The target was the MucBP domain-containing protein of Streptococcus suis.

Target sequence: AHAPENGVVKEGEQTITYEYKEKVETPVVKTGSVVARYVIEGTEDEIADDKSVKPTDTPVDEPYGDTPPATITKDGKTYELVRTRTNEGDAPSNGTVVEGEQTITYEYKEKVETPV

Starting nanobody, numbered sequentially along the chain: DVQLVESGGGLVQAGGSLRVSCAASGRTSSILGMGWFRQAPGKEREFVAAITWRGGNTYYADSVKGRFTISRDSAKNTVYLQMNSLKPEDTAVYYCAANRRSYYDVLTNPEKYDYWGQGTQVTVSS

Structure prediction before any mutation:
């Protein structure tokens, strides 16, 4: 005779499988992302698509670093890098991942062609 | 300067599903995070879900993990909350909120949000 539902039952149909609701203590992994954006100096006007420096689900405390392009071309205009913005809500270009999202803001100004 | 308008609330039976939406308008370029909060009668407003706007990280209250999904449509400046396997305890006014910051301790704290919608009622009958 086969064992009860809570035991091992033999042959074809003889195994009672114990279903444990084991508390698997999966470590809570805190994660964050780091994104770079490219704007015209002093504005929120974007001149390029965002760059994923660290994707979603990157573990907290992972180091990050990013180097922006020296120039960006958009709509026939060339923009030159001015600075990494340091306002509230801006992240540094190097650091460590924190929970949530850090946004690096690179500011650019239009390159002015000198008349000949 | 930012306006948030929720829609999609209503009455649903336990075990059912509902999707609520929040459209942002105005000076939306400053938004770095959006979230959903809820308030049941006699209770404090509590965190439900949040999303970081640029990278799309999602965060959930333990009470809704596995049942609710937050998502965004950046082109429409809209955030969604898909609510599945609804329970009577989910009955509340659901509020959309937007934030100029995207750190976790800001996204989960209703006192840290800059902009709020009017709320939409979700009622789950047993």
């Amino acid at each position: 005779a086969h064992a009860p539902e809570n035991g091992v039952v033999k042959e074809g149909e003889q195994t009672i499988t114990y279903e444990y609701k084991e508390k698997v203590e999966t470590p809570v992994v805190k994660t964050g992302s780091v994104v770079a954006r490219y704007v015209i100096e002093g504005t929120e006007d974007e001149i390029a698509d965002d760059k994923s420096v660290k994707p979603t689900d990157t573990p907290v405390d992972e180091p990050y670093g990013d180097t922006p392009p020296a120039t960006i071309t958009k709509d026939g205009k060339t923009y030159e890098l001015v600075r990494t913005r340091t306002n509230e809500g801006d992240a540094p270009s190097n650091g460590t991942v924190v929970e949530g999202e850090q946004t690096i803001t690179y500011e650019y100004k239009e390159k002015v062609e000198t008349p000949v | 300067d930012v306006q948030l308008v929720e829609s999609g609330g209503g009455l649903v039976q336990a075990g059912g599903s509902l999707r609520v939406s929040c459209a942002a308008s105005g000076r939306t370029s400053s938004i770095l995070g959006m979230g959903w909060f809820r308030q049941a009668p006699g209770k404090e407003r509590e965190f439900v879900a949040a999303i970081t706007w640029r990278g799309g990280n999602t965060y959930y209250a333990d009470s809704v993990k596995g049942r609710f999904t937050i998502s965004r449509d950046s082109a429409k400046n809209t955030v969604y909350l898909q609510m599945n396997s609804l329970k009577p305890e989910d009955t509340a006014v659901y509020y959309c909120a937007a934030n100029r910051r995207s750190y976790y301790d800001v996204l989960t704290n209703p006192e840290k949000y800059d902009y709020w919608g009017q709320g939409t009622q979700v009622t789950v009958s047993s």

Every statement about binding here rests on prediction, with structures and outcomes alike computed rather than measured.

## Step 1: Leu32→Phe/Arg54→Thr/Asn57→Leu

The binder's Leu32 grazed target Glu101 and Thr103. In CDR2, Arg54 formed salt bridges with target Glu46 and Asp50, and Asn57 hydrogen-bonded to target Ser33 and Gly100. With these three changes, the binder's predicted hold loosened sharply. No reliable pose emerged. Losing the salt bridges was a plausible cause, though not one tested alone.

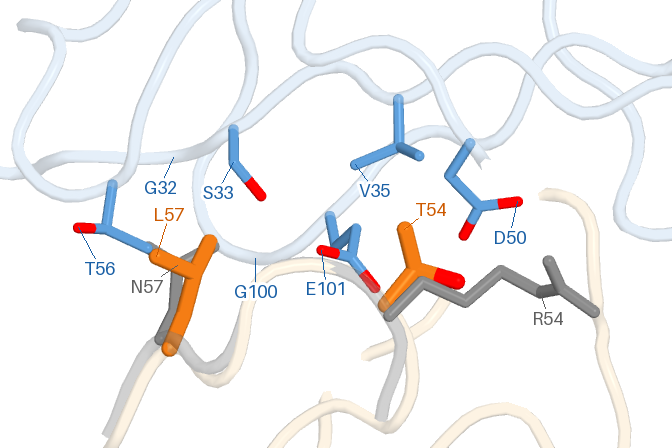
Arg54→Thr/Asn57→Leu overlaid on the earlier pose, with old side chains gray, new ones orange and target residues, including Ser33 and Asp50, blue. Only one of the repeated predictions is pictured each time, with dashes for its possible hydrogen bonds; the text follows the consensus of the predictions, so the two can differ.

## Step 2: Tyr104→Ile

Tyr104, in CDR3, lay against target Glu99 and paired with it backbone to backbone. In the Tyr104→Ile variant, predicted recognition of the target was poorer. Its placement was uncertain, but a β-branched side chain may have substituted badly for the flat ring.

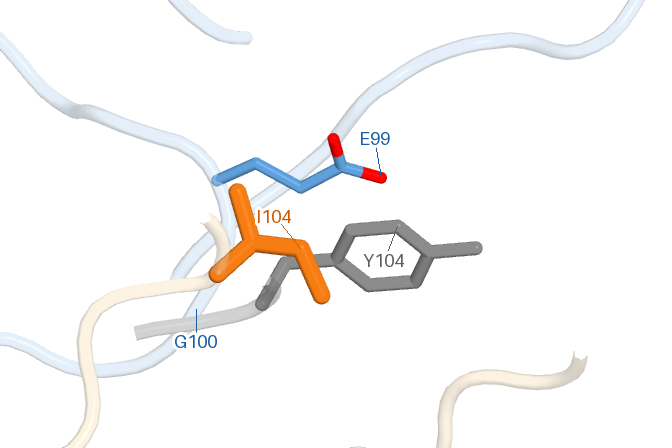
Tyr104→Ile beside target Glu99 and Gly100.

## Step 3: Gly55→Lys/Ser102→Gly/Tyr103→His

Gly55 and Ser102 hydrogen-bonded through their backbones to target Glu101, while Tyr103 rested on target Val98 and Gln102. Introducing these changes greatly decreased predicted affinity, leaving no dependable pose. A flexible glycine at 102 may have weakened the backbone pairing.

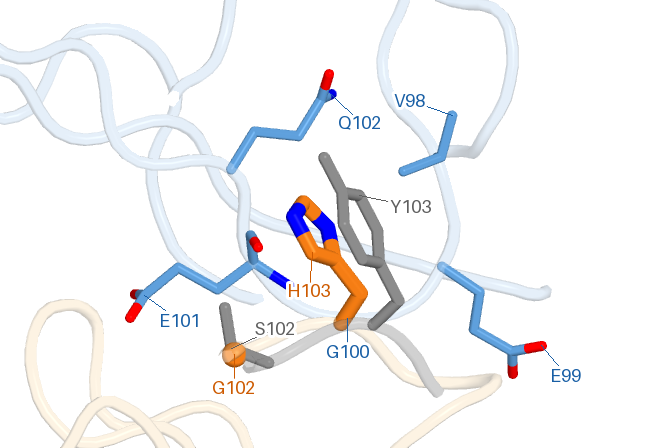
Ser102→Gly/Tyr103→His overlaid on the earlier pose, along target Val98 to Gln102.

## Step 4: Leu32→Asn/Gly55→Arg/Tyr103→Ser

Leu32 sat at the fringe of the interface, Gly55 offered only its backbone bond, and Tyr103 leaned on target Val98 and Gln102. Introduced together, the changes were an improvement for predicted binding, and this variant became the current lead.

Arg55 kept the backbone bond and packed against target Val35, Ser52 and Glu101, while Asn32 and Ser103 made only light contact. Elsewhere, binder Asn57 gained a hydrogen bond to target Thr56, and binder Arg100 a salt bridge with target Glu88. These additions probably helped, but no single change could be credited.

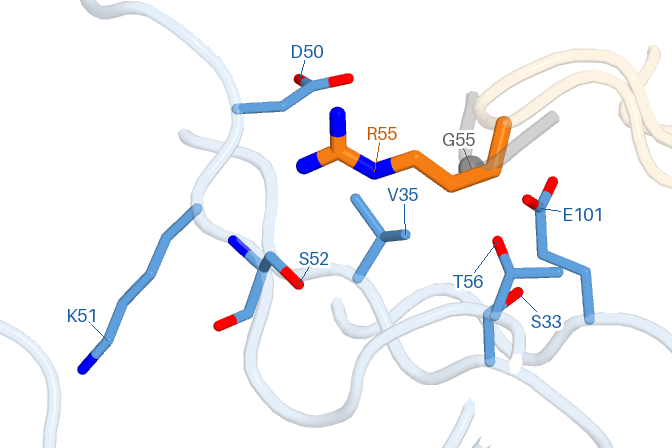
Gly55→Arg among target Val35, Ser52 and Glu101.

## Step 5: Tyr104→Ala

Tyr104 still met target Glu99 through packing and backbone pairing. Trimming it to alanine rendered the modelled binder less sticky than the current lead. Both contacts survived, although binder Asn57 lost its hydrogen bond to target Ser33. With isoleucine also disfavored, the ring seemed to supply support that smaller aliphatic groups could not.

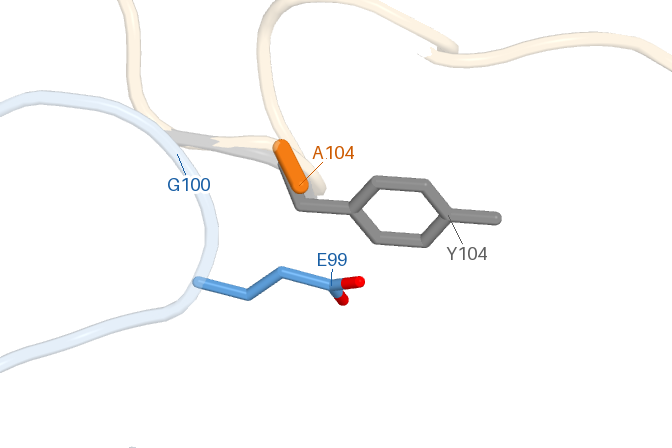
Tyr104→Ala beside target Glu99 and Gly100.

## Step 6: Arg101→Tyr

The binder's Arg101 only brushed target Glu88 and Gly89. With tyrosine there, the computed hold on the target became much looser, and no convincing pose was found. The sparse original contacts did not explain so large a loss.

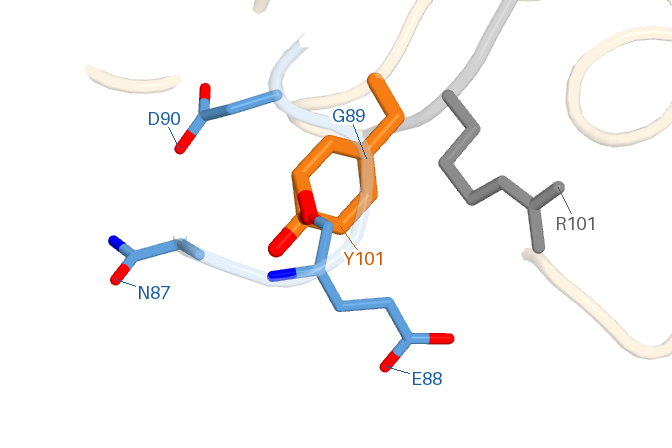
Arg101→Tyr near target Glu88 and Gly89.

## Step 7: Ser29→Leu/Asn57→Ile/Arg100→Trp

Ser29 touched target Glu44, Asn57 hydrogen-bonded to target Ser33, Thr56 and Gly100, and binder Arg100 paired with target Glu88. In this variant, predicted recognition was far poorer. The complex could not be modelled reliably. Tryptophan cannot form a salt bridge, which may account for part of the loss.

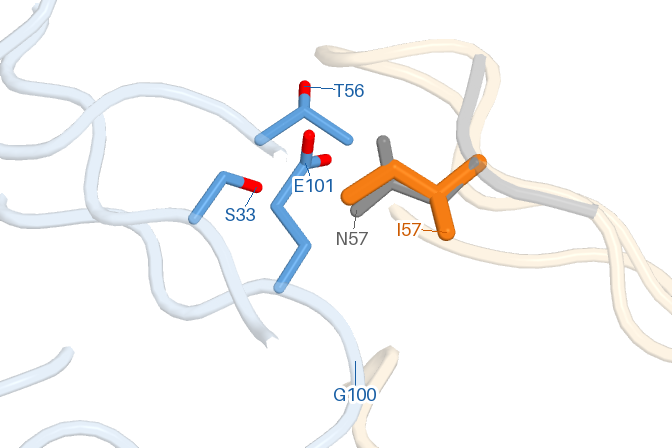
Asn57→Ile overlaid on the earlier pose, near target Ser33 and Thr56.

## Step 8: Asn32→Pro/Ser103→Tyr/Val106→Glu

Asn32 and Ser103 touched the target lightly, and Val106 made no lasting contact. Introducing the three changes decreased computed affinity steeply, with no settled pose. Proline may have distorted CDR1, or the added negative charge may have suited this acidic surface poorly.

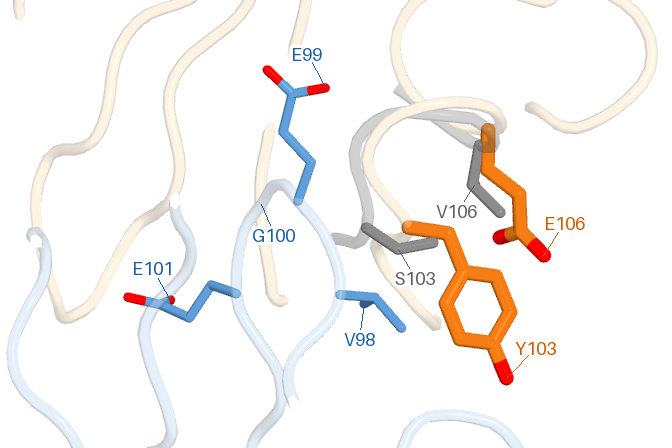
Ser103→Tyr/Val106→Glu overlaid on the earlier pose, along target Val98 to Glu101.

## Step 9: Ser102→Pro

Ser102 bonded to the backbone of target Glu101 through both its own backbone and its hydroxyl. Introduced alone, proline was a major setback for predicted binding and gave no trustworthy pose. Lacking both an amide hydrogen and a hydroxyl, it probably disrupted this pairing.

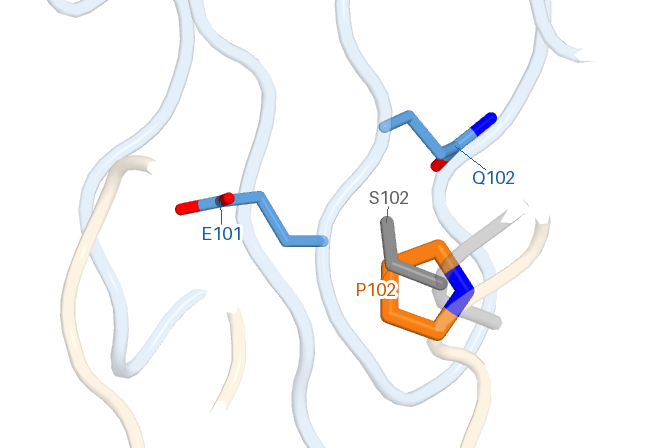
Ser102→Pro beside target Glu101 and Gln102.

## Step 10: Arg101→Phe/Ser103→Thr/Asp114→Asn

Arg101 and Ser103 made glancing contacts, while Asp114 lay near the like charge of target Glu88. The changes rendered the binder less sticky in the prediction. Yet Phe101 packed against target Glu88 and Gly89, Thr103 met target Val98, and Asn114 removed the like-charge pairing. These apparent gains did not explain the result, though a nonpolar ring may have been a poor partner for the acidic loop.

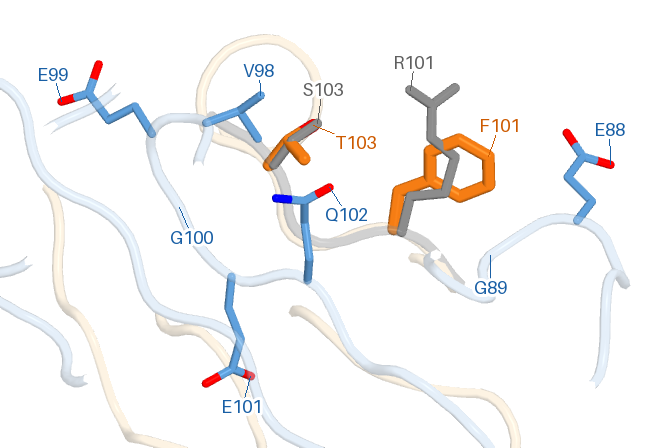
Arg101→Phe/Ser103→Thr near target Glu88, Gly89 and Val98.

## Step 11: Ser29→Ala/Thr52→Ile/Ser103→Val

Ser29 rested on target Glu44, Thr52 hydrogen-bonded to target Glu101, and Ser103 skimmed target Val98 to Glu101. With all three hydroxyls removed, the predicted hold loosened greatly. No clear pose remained, and the loss of the Thr52 bond was one likely contributor.

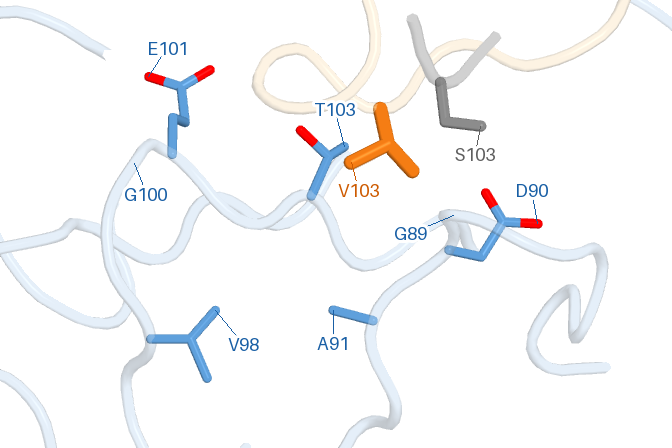
Ser103→Val near target Val98, Gly100 and Glu101.

## Step 12: Thr52→Ser/Arg54→Tyr/Tyr59→Trp

Thr52 bonded to target Glu101, Arg54 bridged target Glu46 and Asp50, and Tyr59 bonded to the backbone of target Gly100. In this variant, computed recognition was much poorer and the pose uncertain. As in step 1, suspicion fell on removing the positive charge at 54, again without a separate test.

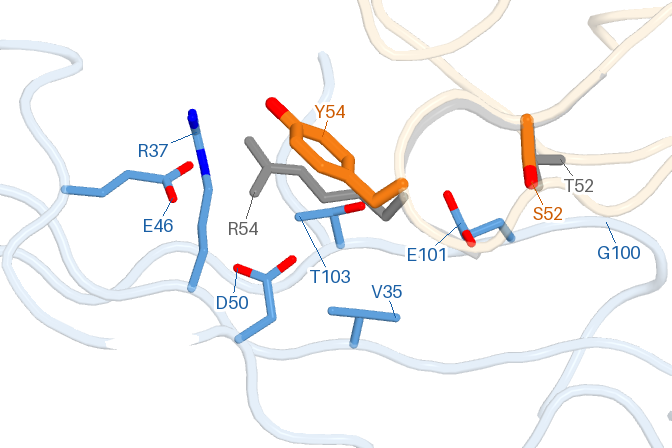
Thr52→Ser/Arg54→Tyr overlaid on the earlier pose, near target Glu46, Asp50 and Glu101.

## Step 13: Ser29→Gly/Asn57→Ile/Arg101→Asn

Ser29 contacted target Glu44, Asn57 bonded to target Ser33, Thr56 and Gly100, and binder Arg101 grazed target Glu88 and Gly89. Introducing these changes increased predicted affinity, and all three passed into the current lead.

The Gly29 backbone hydrogen-bonded to target Arg37, perhaps helped by glycine's flexibility. Ile57 gave up the polar bonds but stayed against target Thr56, Asn101 brushed target Gly89, and binder Arg55 gained a hydrogen bond to target Ser52. Since isoleucine was tolerated here, the loss in step 7 more likely involved its companion changes.

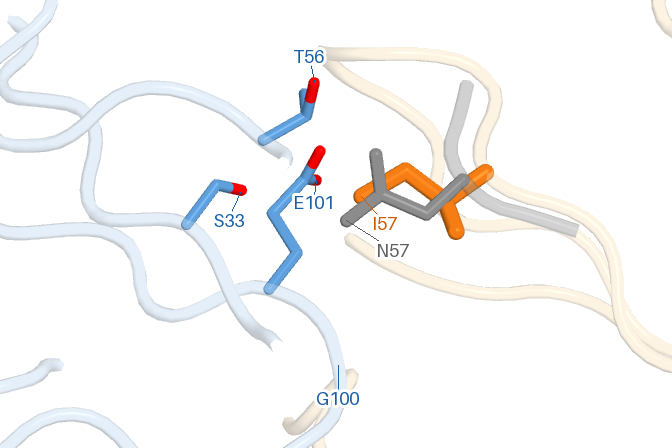
Asn57→Ile near target Ser33, Thr56 and Gly100.

## Step 14: Ile57→His/Tyr59→Asn/Ser103→Trp

Ile57 lay on target Thr56, Tyr59 packed against and bonded to target Gly100, and Ser103 made little contact. Introduced into the current lead, the changes were a severe setback for modelled binding, yielding no reliable pose. Asparagine may have been too short to replace tyrosine, or tryptophan too bulky for its site.

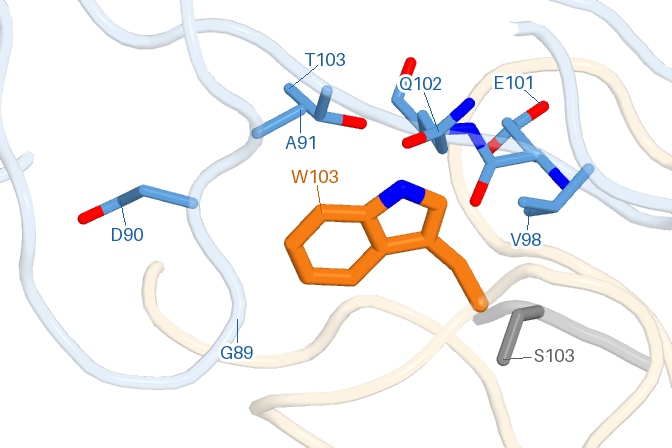
Ser103→Trp overlaid on the earlier pose, near target Val98 and Gln102.

## Step 15: Ser30→His/Thr52→Ser/Gly56→Asn

Ser30 skimmed target Arg37 and Glu44, while Thr52 bonded to target Glu101 and Gly56 just reached it. The changes rendered the modelled binder far less sticky, with no dependable placement. Threonine's methyl group may have mattered, or the CDR2 turn may have needed glycine.

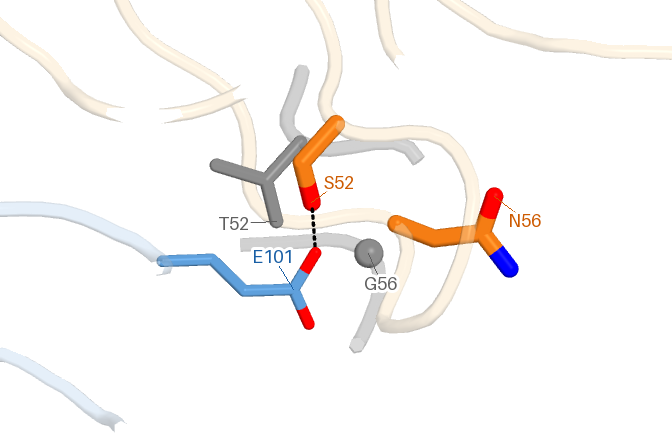
Thr52→Ser/Gly56→Asn beside target Glu101.

## Step 16: Arg27→Asn/Arg100→Gly/Ser103→Lys

Arg27 and Ser103 were marginal contacts, whereas Arg100 formed the salt bridge with target Glu88. With these changes, the predicted hold slackened drastically and the pose was unresolved. As in step 7, losing that bridge was a reasonable but unproven explanation.

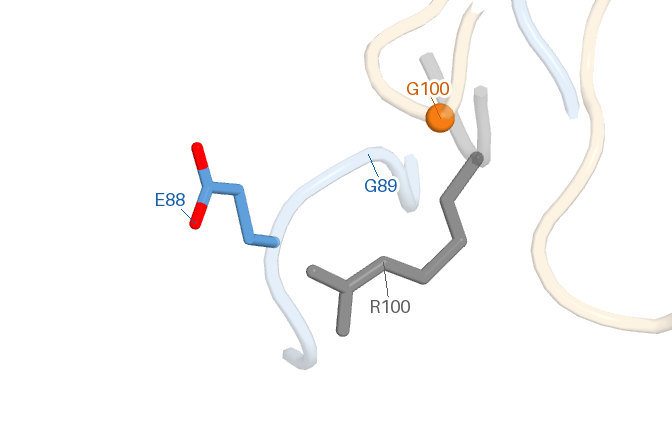
Arg100→Gly near target Glu88 and Gly89.

## Step 17: Arg55→Ser

Arg55 stretched across target Val35, Ser52, Thr56 and Glu101, hydrogen-bonding to that serine. In the Arg55→Ser variant, predicted recognition was better, making it the current lead.

Ser55 kept the backbone bond to target Glu101 and added side-chain bonds to target Ser33 and Glu101. Binder Ser102 gained a further bond to target Glu101, and binder Arg54 regained packing on target Val35, lost in step 13. A short hydroxyl side chain apparently suited this site better than a long, charged one.

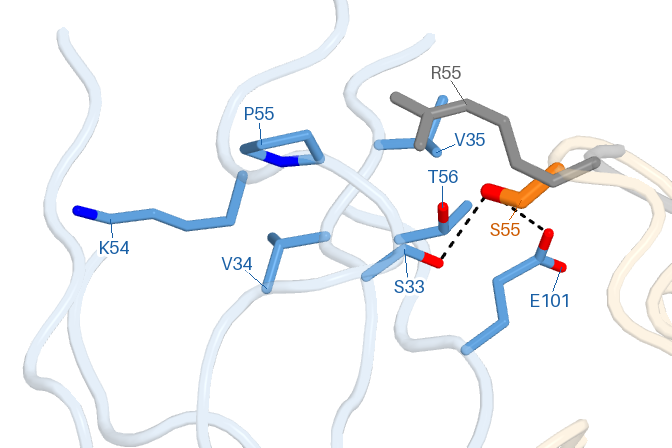
Arg55→Ser among target Ser33, Val35 and Glu101.

The best design overall carried Ser29→Gly/Leu32→Asn/Gly55→Ser/Asn57→Ile/Arg101→Asn/Tyr103→Ser. It was predicted to bind far better than the starting nanobody, through a confidently modelled interface.

Final sequence: DVQLVESGGGLVQAGGSLRVSCAASGRTGSINGMGWFRQAPGKEREFVAAITWRSGITYYADSVKGRFTISRDSAKNTVYLQMNSLKPEDTAVYYCAANRNSSYDVLTNPEKYDYWGQGTQVTVSS

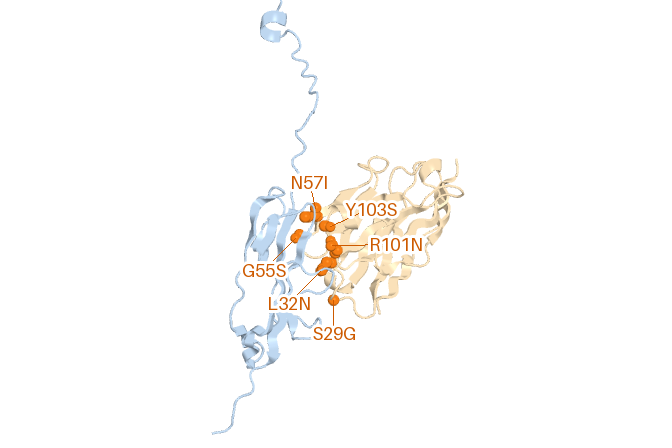
The final complex, with the target pale blue, the binder pale orange and side chains that differ from the start as orange spheres.

The predictions favored a binder that hydrogen-bonded along target Glu99 to Glu101, using Ser102 and aromatic Tyr104 for backbone pairing and the hydroxyls of Thr52, Ser55 and Tyr59 for support. They also favored arginines at binder positions 54, facing target Glu46 and Asp50, and 100, facing target Glu88. Glycine at binder position 29, isoleucine at 57 and small polar residues at 32, 101 and 103 accompanied gains, though only in combination.

Single changes argued against proline at binder position 102, tyrosine at 101, and alanine or isoleucine at 104. Combined changes suggested, less directly, that Thr52, Arg54, Tyr59 and Arg100 were best left in place.